# Mutating a minibinder against UPF0102 protein CMO40_08860

The target is UPF0102 protein CMO40_08860.

Target sequence: MNDPARKKMVFRTLQLRFSPSLNRPCRTAGKNHLAIGALGEKIARVHLRAAGRRILSCNFRAPRGGEVDIVARDGKTLTFVEVKTRTSREFGRPLDAVNNRKKQLMQRGAQEWLRLLGTRDLPWRFDVAEVILLEGEKPSIHIVEDVVC

Starting binder sequence: RKLSRKEALRIFKKARRKNRKELKKLKKKLRKRSSMSDDTIEDILELKRDIFEKQNSRLMRPLLRLLA

Structure prediction before any mutation:
């Protein structure tokens, strides 16, 4: 039985201290969407590693369709992480902002991983890593665990 | 009904052999995938081993009553 409120309390900023080059005021002006997304994914990977996860795959694409930004082991749990990079603090519904096509891609990617392992008899979940890159501020990140996909 | 000690040991050994074969098969599949480092492969295999240990523990509970 999962308690979503307890899972949402997993917010870590300590991890950015282990990568000083990333823990600096942001310079996002003039950068295109792909560059900003790539930076957000790099920050998320550093953060997840510092939190003790083991990265198994980045930008995973399944042969028959399916995409997962980060696949990582969190102890005995297999986690599938979507990275959302924002350049403003306008939060409406970050979990609801994952459209149905993206949800389907993540589900297919997760199913491919479970098929590779040959079993669904393990704990696994979907997470969202929200990375906030505001011009002139240090990056921030928070992890929402156990989201519905 | 309770298992004999012999039956319990046989079931456990068979499960362990099957688990080793599945780990070798998974390792072979992972090596065929491009760009996957040995460390990443081992992290994935460790996850699979943890699954097997949990399953073996469930199997071992009745066996421990017979083998004590």
């Amino acid at each position: 039985m999962n308690d979503p409120a307890r899972k949402k309390m997993v917010f870590r900023t300590l991890q950015l201290r282990f990568s000083p080059s990333l823990n600096r005021p942001c310079r996002t002006a003039g950068k295109n969407h792909l560059a900003i997304g790539a930076l957000g994914e790099k920050i998320a990977r550093v953060h997840l590693r510092a939190a003790g996860r083991r990265i198994l795959s980045c930008n995973f694409r399944a042969p028959r369709g399916g995409e997962v930004d980060i696949v990582a082991r969190d102890g005995k749990t297999l986690t599938f992480v979507e990275v959302k990079t924002r350049t403003s603090r306008e939060f409406g519904r970050p979990l609801d902002a994952v459209n149905n096509r993206k949800k389907q891609l993540m589900q297919r990617g997760a199913q491919e991983w479970l098929r590779l392992l040959g079993t669904r008899d393990l704990p696994w979940r979907f997470d969202v890593a929200e990375v906030i890159l505001l011009e002139g501020e240090k990056p921030s990140i928070h992890i929402v665990e156990d989201v519905v996909c | 009904r309770k298992l004999s000690r012999k039956e319990a040991l046989r079931i456990f050994k068979k499960a362990r052999r099957k688990n080793r074969k599945e780990l070798k098969k998974l390792k072979k599949k992972l090596r065929k995938r491009s760009s996957m480092s040995d460390d990443t492969i081992e992290d994935i295999l460790e996850l699979k081993r943890d699954i097997f240990e949990k399953q073996n523990s469930r199997l071992m509970r009745p066996l421990l009553r017979l083998l004590a």

All structures and outcomes here are computed rather than measured, with each effect judged by comparing predicted interfaces.

## Helix 2 and the target's strands

Problem: With the starting binder as the reference, what does T40L in helix 2 do?

Solution: The variant is a far poorer predicted binder. Binder T40 rests against L56 on a target strand, and with leucine there the binder has no reliable placement. Leucine might seem a natural partner for another leucine, but the space may only suit a smaller side chain.

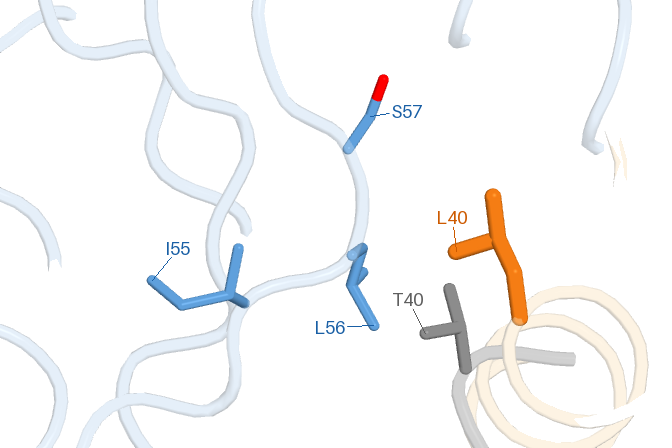
T40L beside target I55, L56 and S57, with the old side chain in gray, the new one in orange and target residues in blue. Here and below, any dashes link polar atoms that lie close in one sampled model; some don't hold up in repeat predictions, and the text doesn't count them.

Problem: One turn along helix 2, how does I44F fare?

Solution: It comes out far behind in the prediction. Binder I44 sits against target L56 and W113, a hydrophobic patch spanning a strand and a helix. The phenylalanine variant yields no trustworthy complex, which suggests that a broad, rigid ring fits this patch badly despite being nonpolar.

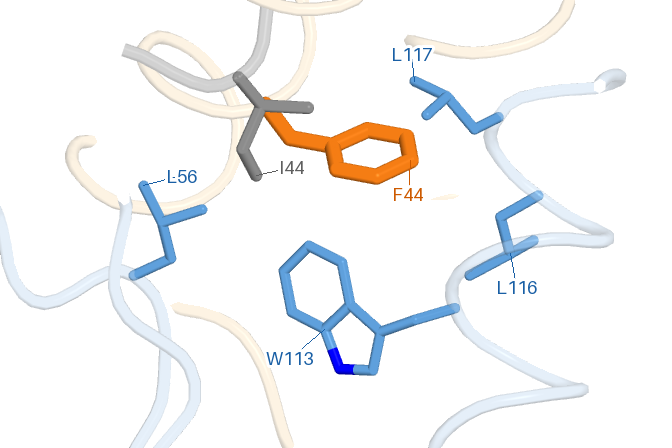
I44F with target L56, W113, L116 and L117.

Problem: What happens when D50K reverses a charge on helix 2?

Solution: The mutation is predicted to impair binding severely. Binder D50 lies against target K76, with target R73 nearby. The variant's pose is uncertain, but repulsion between the new lysine and these positive side chains is a reasonable inference.

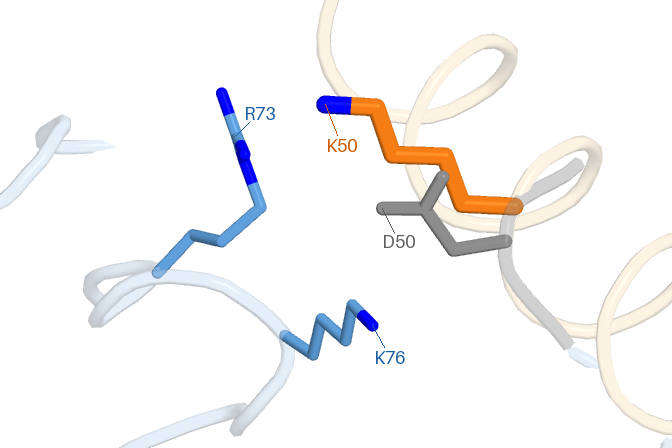
D50K near target R73 and K76.

Problem: How does an aromatic ring, introduced by D43Y, affect helix 2?

Solution: This variant falls far behind in the prediction. Binder D43 contacts target R54 and makes a backbone-mediated hydrogen bond with target R73. With tyrosine, no dependable arrangement emerges, perhaps because the ring is too large for this polar site.

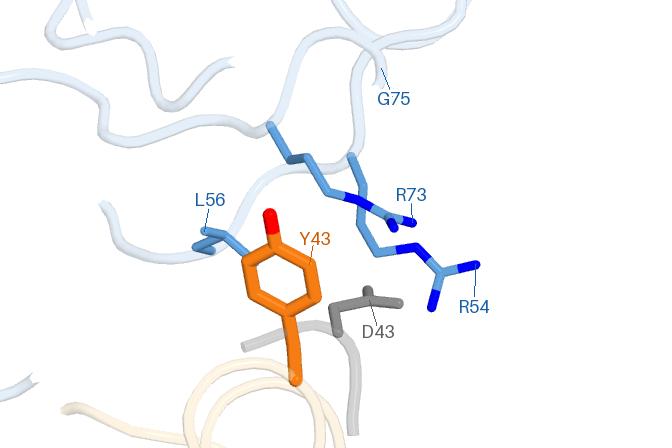
D43Y with target R54, L56, R73 and G75.

## The contact faces of both helices

Problem: Over on helix 1, what is the effect of L30A?

Solution: The result is a much poorer predicted binder. Binder L30 only grazes target L116, yet the alanine variant cannot be placed with confidence. So light a contact does not explain the loss, although the leucine may also support the binder's own fold.

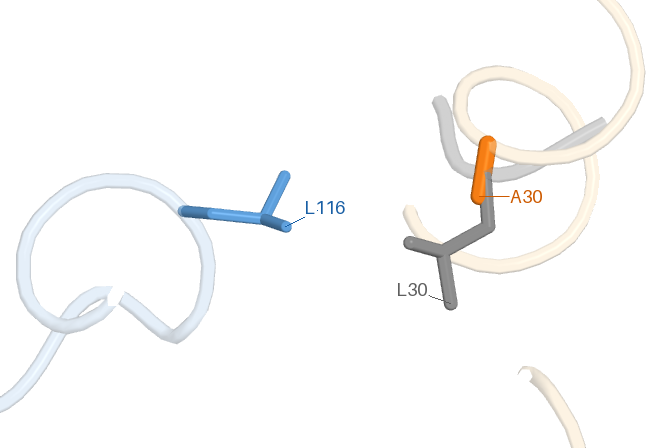
L30A near target L116, with the variant laid onto the reference's pose.

Problem: Back on helix 2, does the conservative mutation D43E make a difference?

Solution: Yes, it is predicted to impair binding. Aspartate fits beside target R54 and R73, whereas glutamate leaves the binding mode in doubt. Both are negative, so the extra methylene is the likely problem, and the tyrosine result also points to a limit on size.

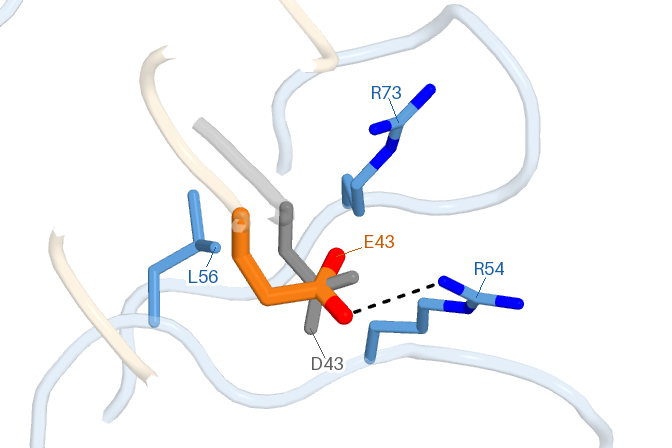
D43E with target R54, L56 and R73.

Problem: What comes of shortening a side chain further along helix 2 with I51V?

Solution: The variant is a better predicted binder and becomes the reference. Binder I51 contacts T119 and L122 in a target loop, and valine retains these while also touching target D121. Losing a carbon may let the loop settle closer while keeping a branched, nonpolar surface against it.

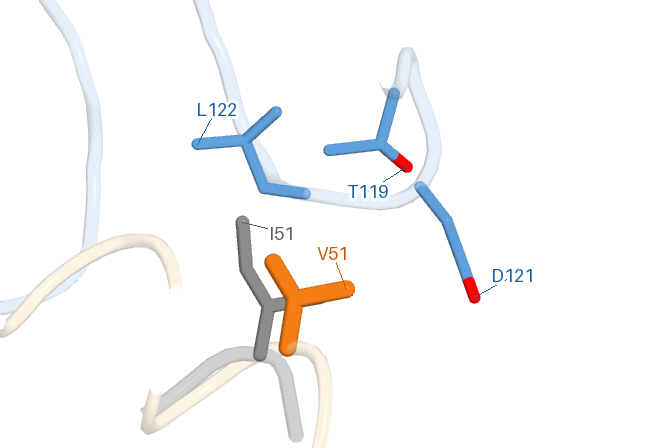
I51V with target T119, D121 and L122.

Problem: With V51 carried forward, how does D50E next door perform?

Solution: It comes out behind in the prediction. Binder D50 leans on target K76, and glutamate keeps that contact and adds a salt bridge to it. The contacts do not account for the decline, though an exposed salt bridge between flexible side chains often contributes little.

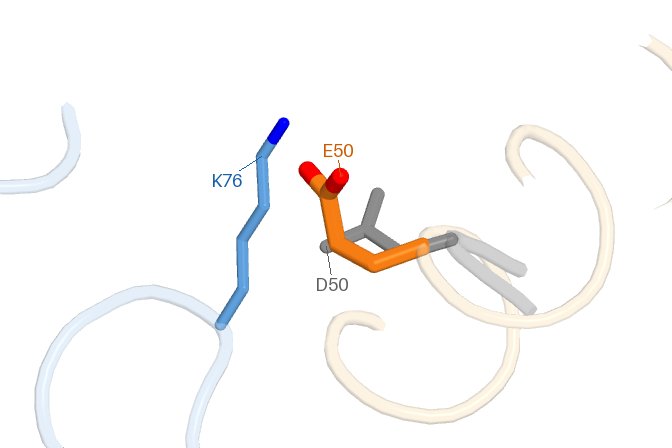
D50E beside target K76.

## Around the target's helix and adjoining loop

Problem: Does swapping isomers on helix 1, with L30I, matter?

Solution: It does, giving a poorer predicted binder. In the current reference, binder L30 rests on target L116, while isoleucine meets target L117 instead. Binder L47 gains contact with target L78, but binder V51 and Q55 lose their interactions with target D121, and binder D43 loses its backbone-mediated bond to target R73. Moving the side chain's branch point seems to shift the binder as a whole.

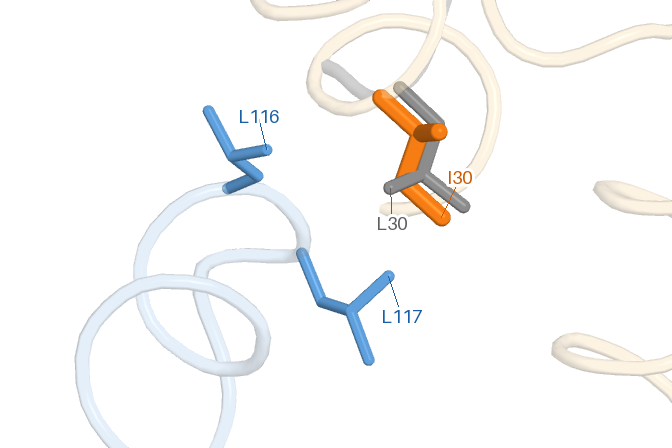
L30I with target L116 and L117, with the old binder laid onto the new pose.

Problem: What does Q55T do in the later part of helix 2?

Solution: The mutation is predicted to impair binding. Binder Q55 forms a hydrogen bond with target D121, which threonine merely brushes. Threonine can also donate a hydrogen bond, but it is probably too short to span this gap.

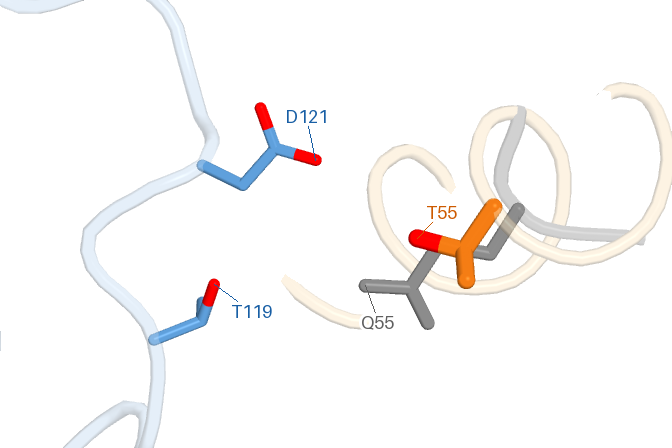
Q55T with target T119 and D121.

Problem: How does L47F, in the middle of helix 2, compare with the reference?

Solution: The two are about level in the prediction, so L47 stays. Leucine contacts target R73 and K76, and phenylalanine also reaches target L56, L78, L117 and L122. Elsewhere, binder L26 picks up target L117, and binder R33 picks up target F60. Target R73 gains a salt bridge to binder D50 but loses those to binder D43 and E46, along with its hydrogen bond to D43. The added packing and the polar losses may cancel.

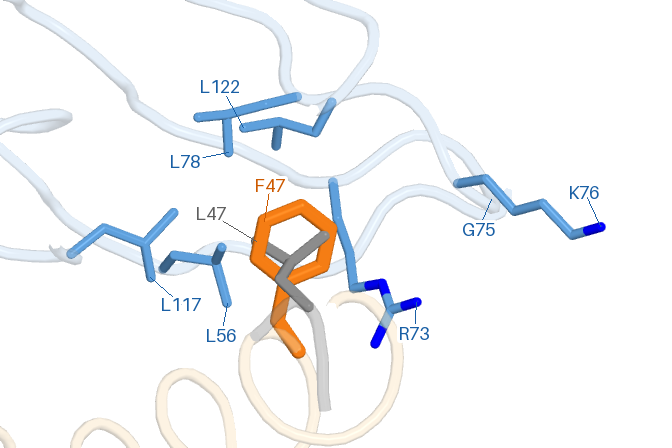
L47F among target L56, R73, G75, K76, L78, L117 and L122.

Problem: What if V51K places a positive charge on helix 2?

Solution: The variant lands far behind in the prediction. Binder V51 nestles against target T119, D121 and L122, and lysine leaves no convincing pose. Although target D121 offers an opposite charge, the results for isoleucine, valine and lysine together suggest a preference for something compact and nonpolar.

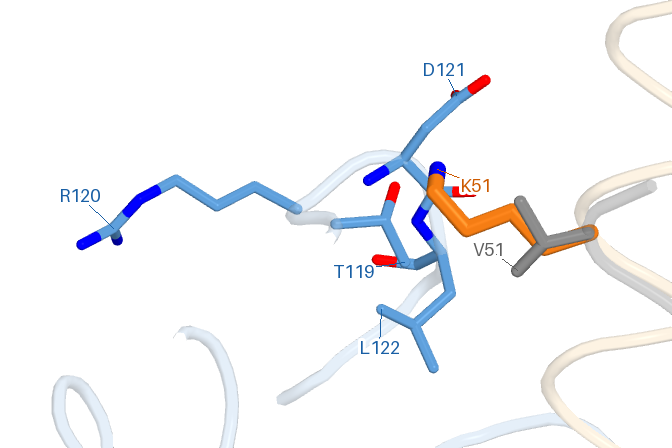
V51K with target T119, R120, D121 and L122, with the variant laid onto the reference's pose.

Problem: In the loop between the binder's helices, what does R33M change?

Solution: Predicted binding is essentially unchanged, and the reference keeps R33. The arginine skims target E112 and L116, while methionine skims only L116, and binder L30 loses its packing against that leucine. Neither side chain appears to contribute much from position 33 in this setting.

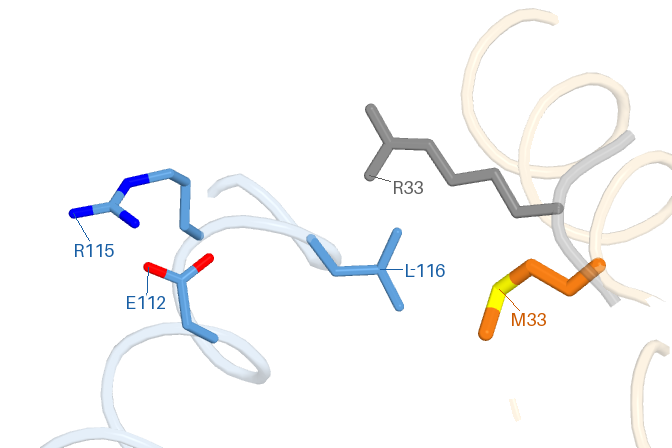
R33M near target E112, R115 and L116.

## The middle of helix 2

Problem: How does the binder respond to I44K?

Solution: It becomes a far poorer predicted binder. Isoleucine covers target L56 and W113, and with lysine the model cannot settle on a complex. Burying a charge there is probably costly. Since phenylalanine also fares badly, the site seems to select for shape as well as hydrophobicity.

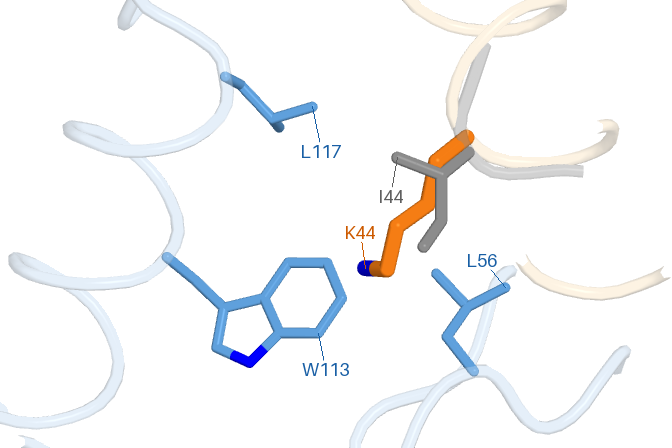
I44K with target L56, W113 and L117, with the variant laid onto the reference's pose.

Problem: What follows when D43N turns an acid into an amide?

Solution: The prediction is roughly a tie, and D43 is retained. In this reference, binder D43 forms salt bridges with target R54 and R73, plus the backbone-mediated bond to R73. Asparagine gives up the salt bridges but still lies against R54 and hydrogen bonds to R73. Set beside glutamate, this suggests that being short and polar matters more here than being charged.

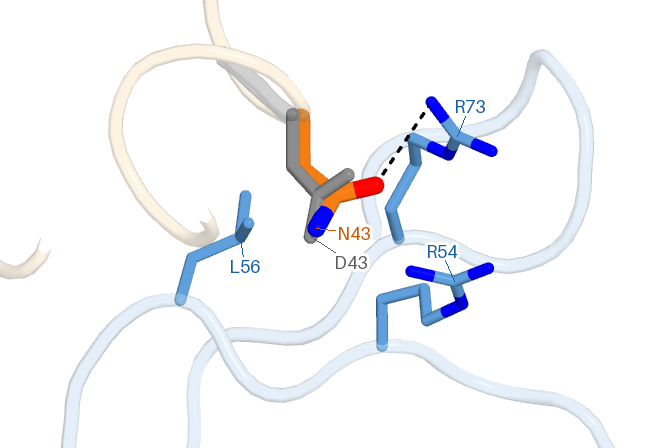
D43N with target R54, L56 and R73.

Problem: How does D43Y fare now that the reference carries V51?

Solution: Again it is predicted to impair binding greatly. The aspartate's interactions with target R54 and R73 give way to an unreliable pose. A large loss in both backgrounds strengthens the inference that this site has little room for bulk.

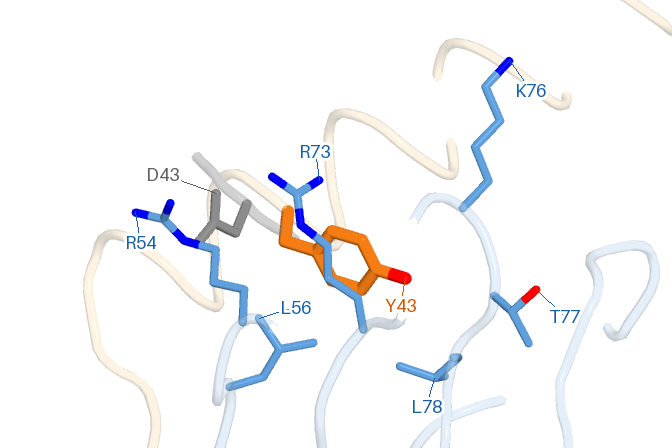
D43Y with target R54, L56, R73, K76, T77 and L78.

Problem: What is the effect of trimming a side chain with L47A?

Solution: The variant is a much poorer predicted binder. Binder L47 lies along target R73 and K76, whose long side chains offer nonpolar surface beneath their charged tips. With alanine, the binder's position is unresolved. As phenylalanine is tolerated, the site probably needs substantial hydrophobic bulk.

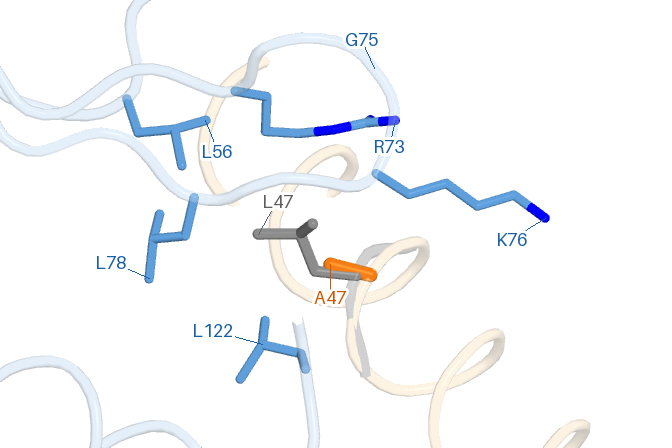
L47A with target L56, R73, G75, K76, L78 and L122, with the variant laid onto the reference's pose.

Problem: Does removing a charge with D50N alter anything?

Solution: It makes little difference to predicted binding, so D50 remains. Asparagine rests on target K76 as aspartate does, though binder E46 loses its salt bridge to target R73 and binder L47 loses contact with K76. Given the losses with lysine and glutamate, position 50 seems to suit a short polar residue, with negative charge optional.

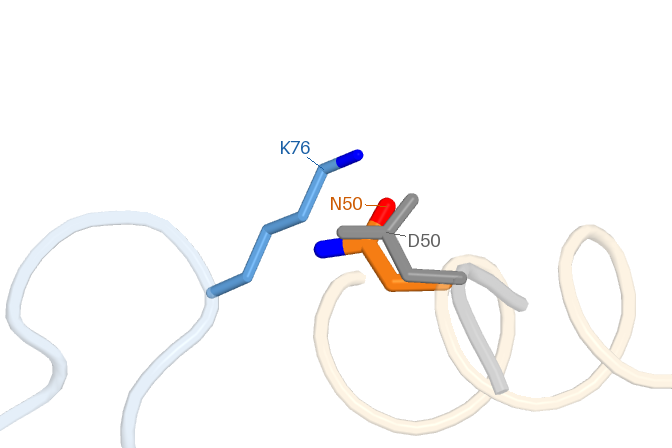
D50N beside target K76.

## The loop between the binder's helices

Problem: What does M36Y do in the connecting loop?

Solution: It comes out ahead in the prediction and becomes the reference. Binder M36 scarcely reaches target L56, whereas tyrosine hydrogen bonds to target S57 and W113 and presses against S57 and L116. Binder L26 moves from target L116 to L117, binder R33 settles onto L116, and binder L47 gains target W113. Binder D43 loses its hydrogen bond and salt bridge to target R73. A ring with a polar tip plausibly anchors the loop well enough to outweigh those losses.

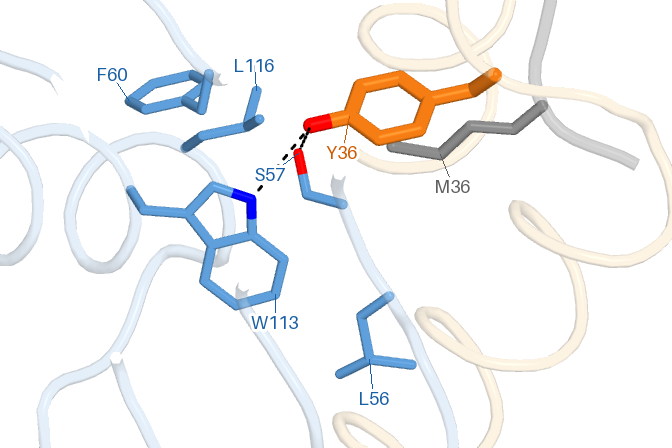
M36Y with target L56, S57, F60, W113 and L116.

## The interface as a whole

The best design overall is I51V+M36Y, a far better predicted binder than the starting sequence, with a confidently modelled interface.

Final binder sequence: RKLSRKEALRIFKKARRKNRKELKKLKKKLRKRSSYSDDTIEDILELKRDVFEKQNSRLMRPLLRLLA

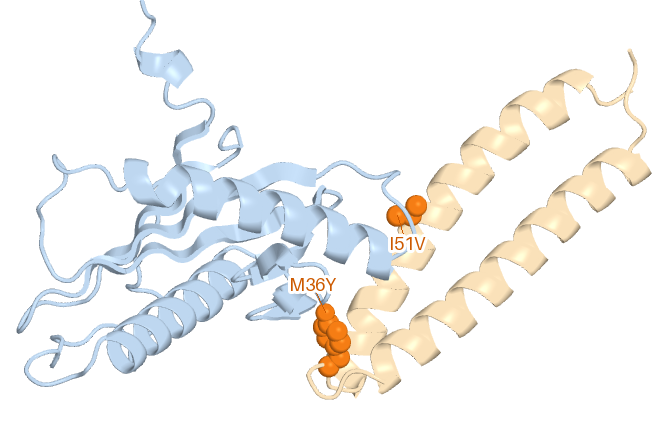
The final complex, with the target in pale blue, the binder in pale orange and the side chains changed by I51V+M36Y as orange spheres.

The predictions favor a binder that covers target L56, W113, L116, L117 and L122 with closely fitted side chains. On binder helix 2, that means a small residue such as T40, a branched aliphatic I44, a sizeable hydrophobe such as leucine or phenylalanine at 47, and a compact V51. Leucine is preferred at binder position 30 on helix 1, and tyrosine at loop position 36 supplies both packing and hydrogen bonds.

Around that core, the predictions favor polar residues of suitable length. Binder positions 43 and 50 accept aspartate or asparagine near target R54, R73 and K76, while binder Q55 has the reach for target D121. The final model also has salt bridges from binder E46 to target R54 and from binder R58 to target D121, and hydrogen bonds from binder K29 and K48 to the target's backbone, though no variant tests these positions.

The changes to avoid in the binder, according to the predictions, are extra bulk at 40, 43 or 44, lysine at 44, 50 or 51, and alanine at 30 or 47. Even the modest mutations D43E, D50E, L30I and Q55T are predicted to impair binding, so side chain length and shape deserve as much attention as charge and polarity.